# A nanobody against a DUF6894 family protein

The target was a DUF6894 family protein from Rhizobiaceae.

Target sequence: MPGFAFGTKDADGPSPADRMFDFSGLEAAIDEAKKVLAEMALDGIPTKQDQPIWVEIFDAEFNRVAKVALQISIEIGSGRAEHS

Starting nanobody, numbered sequentially along the chain: QVQLQESGGGLVQAGGSLRLSCAASGGTLSIRAMGWFRQAPGKEREFVAASFLRAGLTYYADSVRGRFTISRDNAKNTVYLEMNSLKPEDTAVYYCAARTRFNLYLDDEEEYDFWGQGTQVTVSS

The predicted pose of the binder on its target:
């Protein structure tokens, strides 16, 4: 099974990609990276800074093959919702 | 308040199999990962395997990779360790552990907040 490593950036800062995980392929690794992002968001959304959190996925040769990010956007004021 | 209860340990011949279970109770909504550590006589406790409960990531010590499989049943707050191709070197007390903090270092013993009392696994030659 191919190995991928995850480098992360959460509200507390970056962590290096130094744990290798086995997946059936890149699509499976991306699906798991989305779940990692959700777990990281539960521990801390950046408070007053609009900085994304992300997971970078590296292959066994340490090439970055994907990045999955979560961004919060805030709209205040005149944005009107359509009537449903 | 989280309590962990191991079961399934015992005596088995080399090449045999055992399945350990660890059920969590009390305050279990805060648990992010569960896993197994082991301690042989005269040795330090070492990591065996762990799984996040919501993310699907699992991690294994090199000495057990390919022989042991961790799985989970989130409805029961239970993790299982299927141990195949057992060797005398696998003889140890196996401890279930649970943690409430999230990071990708599943093998970091200091991150685990709750521990079971252990179950003995003995592999005879």
């Amino acid at each position: 099974m191919p190995g991928f490593a995850f480098g992360t950036k959460d509200a507390d800062g970056p962590s290096p990609a130094d744990r290798m995980f086995d997946f059936s392929g890149l699509e499976a690794a991306i699906d798991e990276a989305k779940k990692v992002l959700a777990e990281m968001a539960l521990d801390g959304i950046p408070t007053k800074q609009d900085q994304p959190i992300w997971v970078e996925i590296f292959d066994a040769e340490f090439n970055r093959v994907a990045k999955v990010a979560l961004q919060i956007s805030i709209e205040i004021g005149s944005g009107r919702a359509e009537h449903s | 308040q989280v309590q962990l209860q191991e079961s399934g340990g015992g005596l088995v011949q080399a090449g045999g199999s055992l399945r350990l279970s660890c059920a969590a109770s009390g305050g279990t909504l805060s648990i992010r990962a569960m896993g197994w550590f082991r301690q042989a006589p005269g040795k330090e406790r070492e990591f065996v395997a762990a799984s996040f409960l919501r993310a699907g990531l699992t991690y294994y010590a090199d000495s057990v990779r390919g022989r042991f499989t961790i799985s989970r049943d989130n409805a029961k707050n239970t993790v299982y360790l299927e141990m195949n191709s057992l060797k005398p070197e696998d003889t140890a007390v196996y401890y279930c552990a649970a943690r409430t903090r999230f990071n990708l270092y599943l093998d970091d013993e200091e991150e685990y907040d709750f521990w079971g009392q252990g179950t003995q696994v003995t592999v005879s030659s």

All structures and effects on binding described here were computed, not measured.

## Round 1: Arg32Tyr and Arg54Lys

Both mutations altered arginines that formed salt bridges with Glu39 on the target's helix. Arg32, in the nanobody's CDR1, also paired with Asp43 and hydrogen-bonded to the Glu39 backbone, while Arg54, in CDR2, also lay against Glu39.

The pair was predicted to be strongly deleterious, and the starting design remained the reference. The variant could not be placed reliably on the target. Tyrosine lacks the charge and lysine the forked guanidinium group, so either could have weakened recognition of this acidic patch.

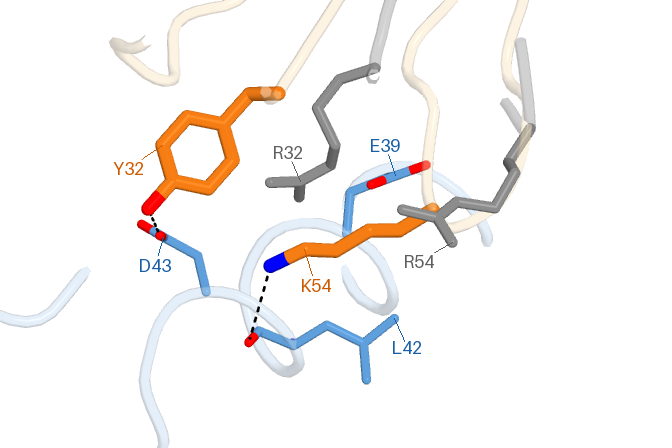
Arg32Tyr and Arg54Lys near target Glu39, Leu42 and Asp43, with old side chains gray, new ones orange and target residues blue. In every panel, a dashed line is a polar contact in that particular model; the description keeps to bonds found in a majority of the models.

## Round 2: Gly56Arg and Leu104Val

Gly56 in CDR2 hydrogen-bonded through its backbone to target Glu32. Leu104 in CDR3 rested on a hydrophobic surface formed by the target's strand residues Phe6 and Phe21 and helical Val36.

This variant ranked lower and was dropped. Its binding mode was uncertain. Arginine may have crowded the helix, or valine may have been too short to reach the aromatic rings.

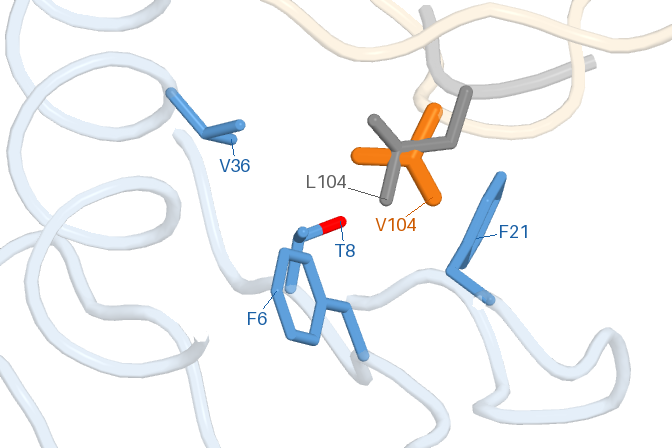
Leu104Val with target Phe6, Thr8, Phe21 and Val36.

## Round 3: Ala55Trp

The methyl group of Ala55 in CDR2 touched Lys35 on the target's helix.

Tryptophan was predicted to be strongly deleterious and was not kept. No dependable complex emerged, plausibly because the indole ring was too large for a position so close to the helix.

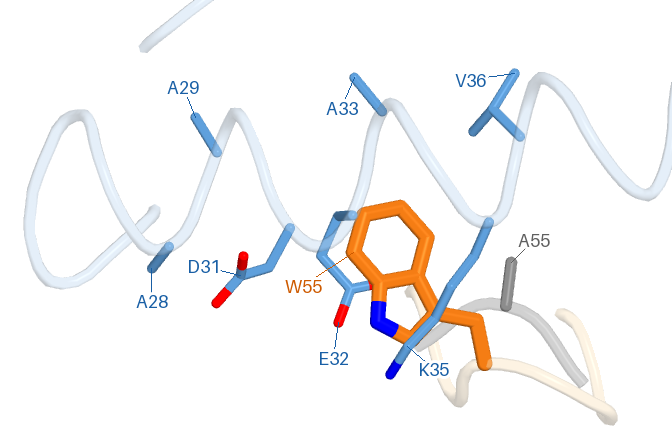
Ala55Trp superimposed on the reference pose, with target residues including Glu32, Lys35 and Val36.

## Round 4: Ala55Val

The same alanine, beside target Lys35, was changed to valine.

The mutation was predicted to be beneficial, and the variant became the reference. Val55 retained Lys35 and also reached Val36. A small branched side chain probably filled space that alanine left empty, without the crowding expected of tryptophan.

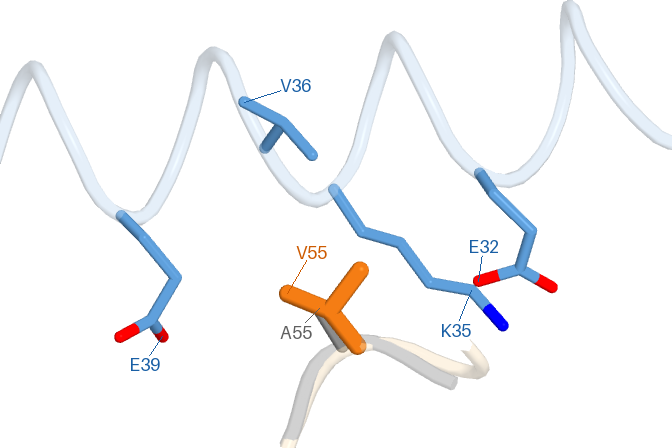
Ala55Val with target Glu32, Lys35, Val36 and Glu39.

## Round 5: Tyr105Phe

Tyr105 in CDR3 lay against target Asp18 and Arg19 and hydrogen-bonded to Asp18.

Removing its hydroxyl was predicted to be neutral, so the reference stood. Phe105 only grazed Ser15, Pro16 and Asp18, suggesting that the tyrosine's hydrogen bond and closer fit had contributed little.

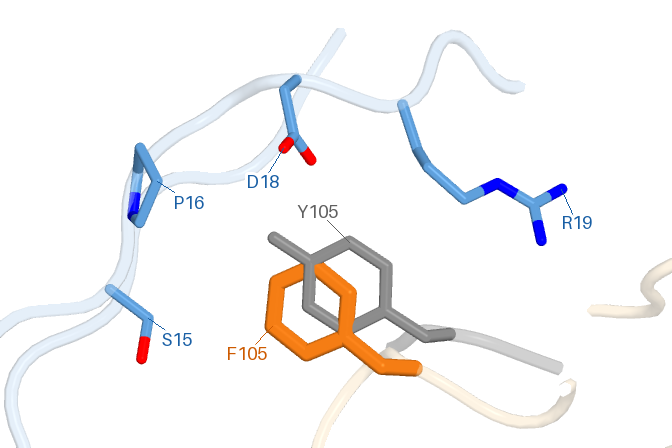
Tyr105Phe with target Ser15, Pro16, Asp18 and Arg19.

## Round 6: Tyr59Leu and Tyr105Ala

Both tyrosines leaned on Arg19 in a target loop. Tyr59 approached from CDR2, while Tyr105 also touched and hydrogen-bonded to Asp18.

The double mutant ranked higher and became the reference. Leu59 contacted Phe21 as well as Arg19, whereas Ala105 merely brushed Arg19. Leucine may have suited the edge of the hydrophobic surface, or losing aromatic bulk may have eased the fit around the loop. Neither mutation could be credited alone.

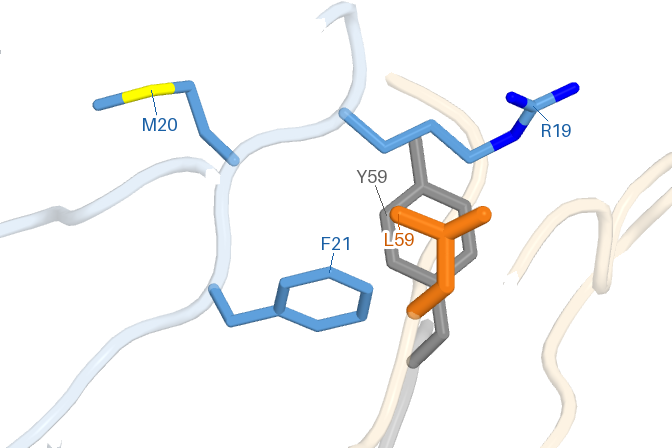
Tyr59Leu with target Arg19, Met20 and Phe21.

## Round 7: Arg32Val and Leu104Glu

Arg32 engaged target Glu39 and Asp43. In this reference, Leu104 touched Phe6, Thr8 and Val36, and its backbone hydrogen-bonded to Arg19.

The combination ranked far lower and was discarded. No trustworthy arrangement was obtained. Losing the salt bridges and putting a carboxylate on a nonpolar surface were both plausible causes.

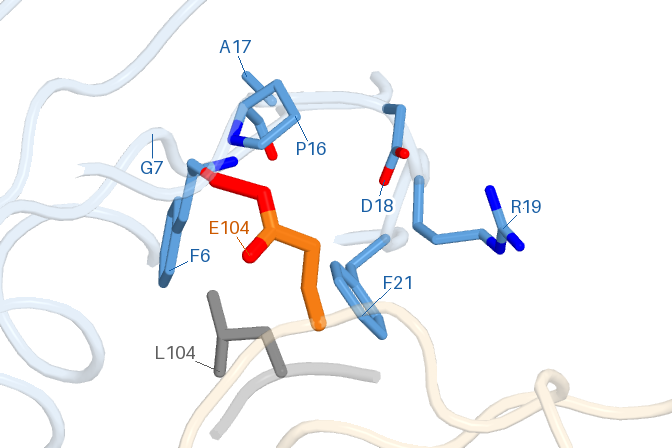
Leu104Glu with target residues including Phe6, Arg19 and Phe21.

## Round 8: Val55Tyr and Ala105Glu

Val55 sat against target Lys35 and Glu39 in this reference, and Ala105 made only glancing contact with Arg19.

A strongly deleterious effect was predicted, and the reference was retained. The variant's position on the target was unresolved. Tyrosine may have crowded the helix, as inferred for tryptophan, although Glu105 could also have been unfavorable near target Asp18.

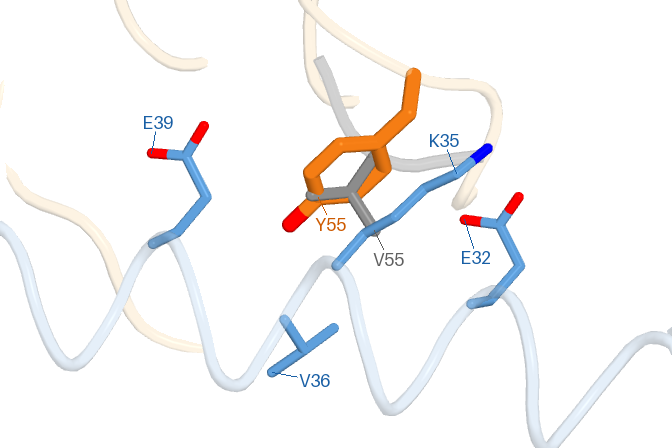
Val55Tyr with target Glu32, Lys35, Val36 and Glu39.

## Round 9: Gly56Ala

This mutation added a methyl group to Gly56, whose backbone hydrogen-bonded to target Glu32.

The ranking was essentially unchanged, and glycine stayed. Ala56 preserved the hydrogen bond, and both it and Val55 now touched Glu32. There was apparently room for a methyl group, but the extra contact brought no predicted advantage.

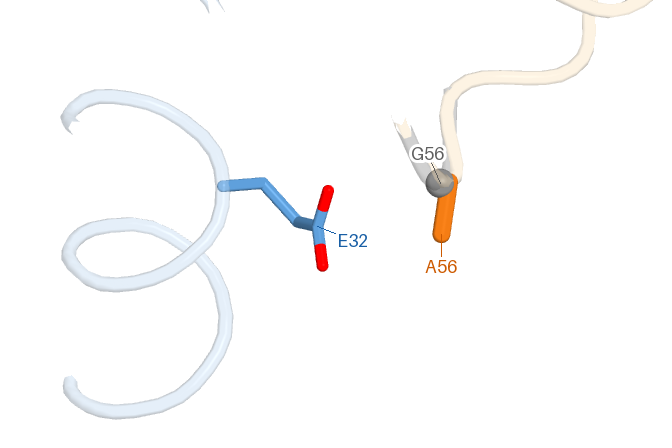
Gly56Ala with target Glu32.

## Round 10: Gly56Ser and Ala105Phe

Gly56 supplied the backbone hydrogen bond to target Glu32, while Ala105 lay just within reach of Arg19.

Together the mutations were predicted to be deleterious, and neither was kept. Ser56 maintained the hydrogen bond, and Phe105 settled against Ser15 and Arg19. These contacts did not explain the decline or reveal which mutation caused it.

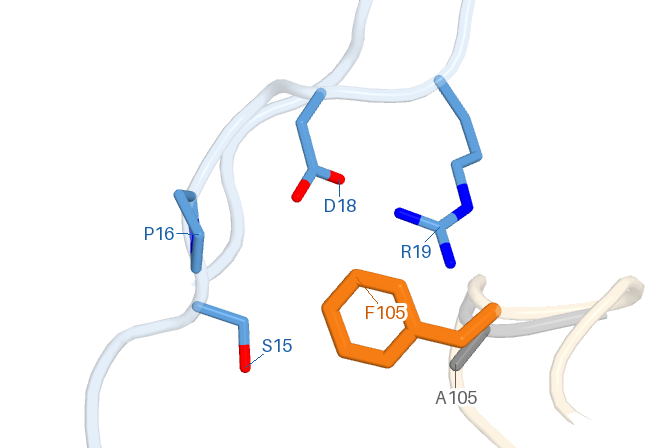
Ala105Phe with target Ser15, Pro16, Asp18 and Arg19.

## Round 11: Leu57Ile and Arg99Met

Leu57 in CDR2 nestled among target Phe6, Phe21 and Phe23. Arg99 in CDR3 had no persistent contact with the target.

The pair was predicted to be beneficial and was carried forward as the reference. Ile57 kept the phenylalanines and also touched Glu32, while Met99 remained off the interface. Elsewhere, Arg32 gained contact with target Leu42, and Leu104 with Phe21. Isoleucine's branching may have improved the fit, but an indirect effect of Met99 on CDR3 was also possible.

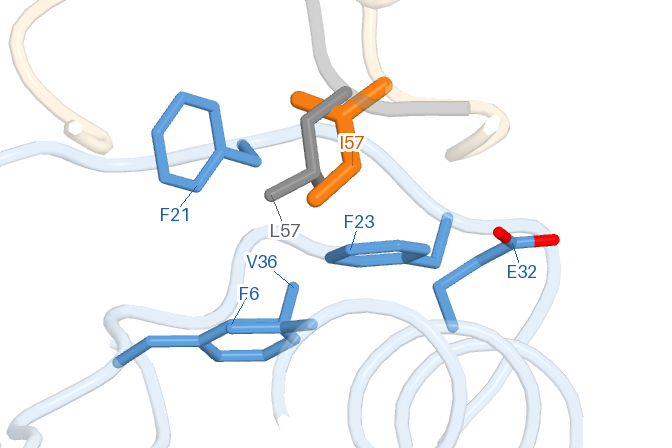
Leu57Ile with target Phe6, Phe21, Phe23, Glu32 and Val36.

## Round 12: Leu104Glu

Glutamate was now introduced on its own in place of Leu104, which covered target Phe6, Phe21 and Val36.

The variant ranked far lower and was rejected. Glu104 hydrogen-bonded to Thr8 but gave up the hydrophobic contacts, and Arg54 no longer lay snugly against Glu39. The polar bond probably could not repay the lost packing and the cost of stripping water from a carboxylate.

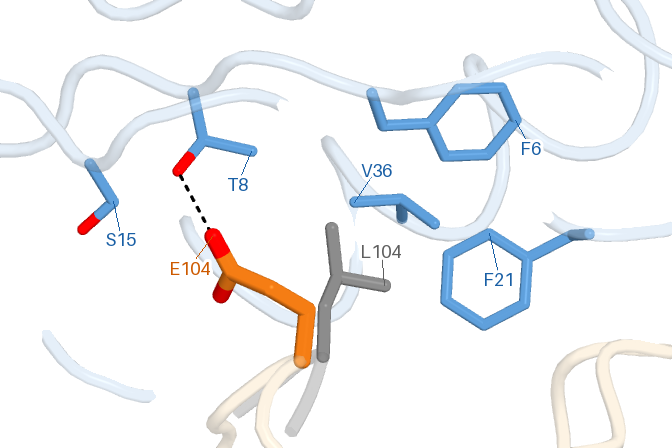
Leu104Glu with target Phe6, Thr8, Ser15, Phe21 and Val36.

## Round 13: Asp107Gln

Asp107 in CDR3 formed a salt bridge with target Arg19.

Glutamine was predicted to be deleterious, so aspartate stayed. Gln107 still touched Arg19 but could not pair with its charge. Ile57 also lost contact with Glu32, and Leu59 with Phe21, suggesting that the salt bridge helped seat the wider interface.

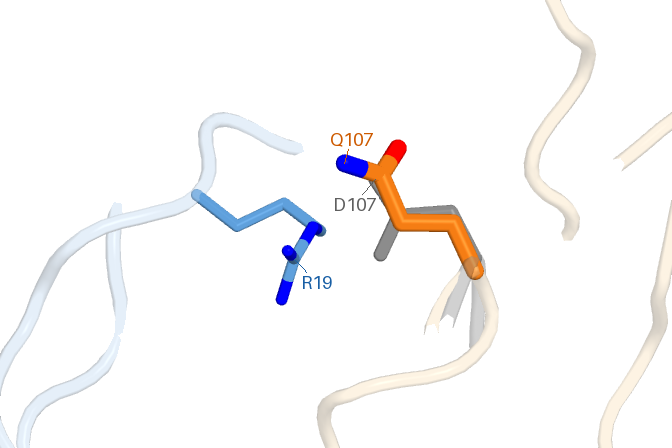
Asp107Gln with target Arg19.

## Round 14: Arg32Leu

Arg32 formed salt bridges with target Glu39 and Asp43, hydrogen-bonded to the Glu39 backbone and lay along Leu42.

With leucine the design ranked lower, leaving the reference in place. Leu32 only skimmed Glu39. Asp107 moved against Arg19, but packing was lost between Arg54 and Glu39, Val55 and Val36, and Ile57 and Glu32. Arginine's charge and reach probably anchored the nanobody along the helix, consistent with the earlier pairs that removed it.

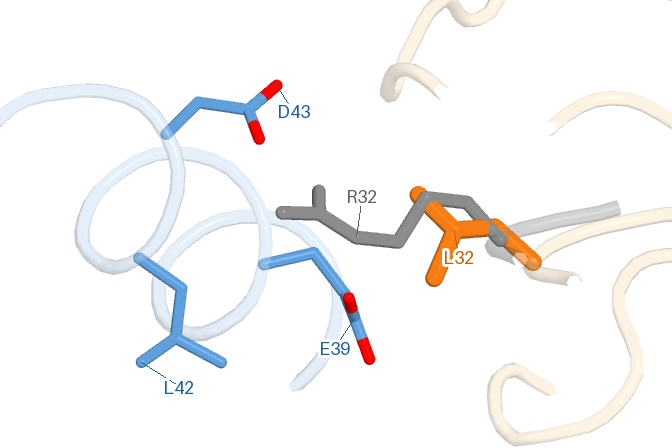
Arg32Leu with target Glu39, Leu42 and Asp43.

## Round 15: Leu59Val

This mutation shortened Leu59, which rested against target Phe21.

The predicted effect was neutral, and leucine was retained. Val59 still reached Phe21, and Ala105 drew closer to Arg19. Ile57 lost contact with Glu32, and framework Arg65 lost its salt bridge to target Asp22. Either aliphatic residue seemed adequate here, and the lost contacts were apparently minor or offset.

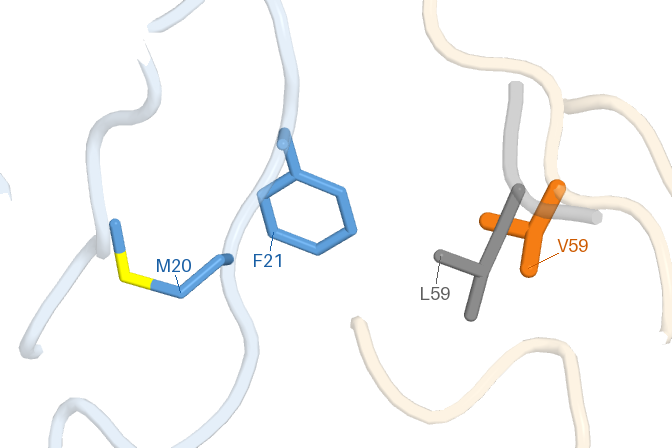
Leu59Val with target Met20 and Phe21.

## Round 16: Arg101His and Phe102Leu

In CDR3, Arg101 formed a salt bridge with Asp12 in a target loop. Phe102 covered helical Val36, Glu39 and Met40, and its backbone hydrogen-bonded to Asp43.

The variant ranked lower and was not adopted. His101 lost the salt bridge and only brushed Asp43, while Leu102 kept the same partners as phenylalanine. The missing charge pair was the more visible explanation, but leucine's smaller surface could also have mattered.

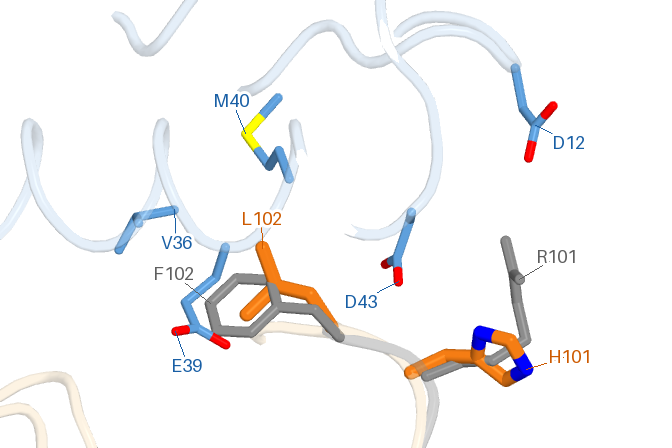
Arg101His and Phe102Leu with target Asp12, Val36, Glu39, Met40 and Asp43.

## The final design

The best design was the reference established in round 11, carrying Ala55Val, Leu57Ile, Tyr59Leu, Arg99Met and Tyr105Ala. It ranked far higher than the starting nanobody, and its interface was predicted with confidence.

Final sequence: QVQLQESGGGLVQAGGSLRLSCAASGGTLSIRAMGWFRQAPGKEREFVAASFLRVGITLYADSVRGRFTISRDNAKNTVYLEMNSLKPEDTAVYYCAAMTRFNLALDDEEEYDFWGQGTQVTVSS

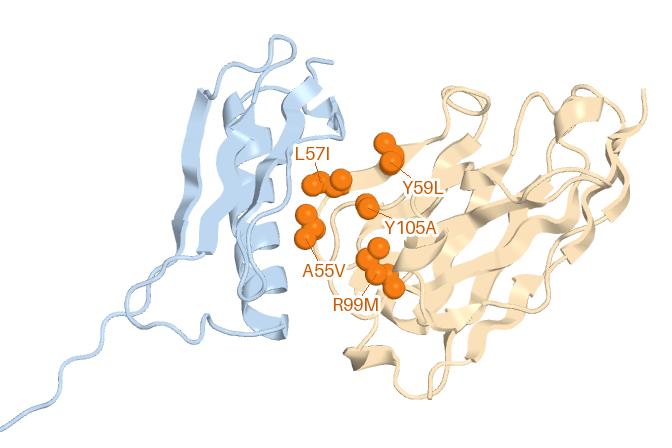
The final complex, with the target pale blue, the nanobody pale orange and side chains differing from the start shown as orange spheres.

## What the target wants from a binder

The predictions favored hydrophobic side chains on the surface between the target's strands and helix. The nanobody's Ile57 met Phe6, Phe21 and Phe23, Leu104 met Phe6, Phe21 and Val36, and Phe102 covered Val36 and Met40. Leucine or valine served at position 59, beside Phe21.

Around this center, they favored complementary charges, most clearly Arg32 against target Glu39 and Asp43, and Asp107 against target Arg19. Arg54 with Glu39 and Arg101 with Asp12 fitted the same pattern, though neither was tested alone. The pairing of Arg65 with Asp22 appeared less important.

Close to the helix, compact residues were preferred: valine at position 55 and glycine or alanine at 56. Position 105 needed neither a ring nor a hydrogen bond. The changes to avoid, according to the predictions, were a large aromatic at 55, an acidic side chain at 104, and loss of the charge at 32 or 107.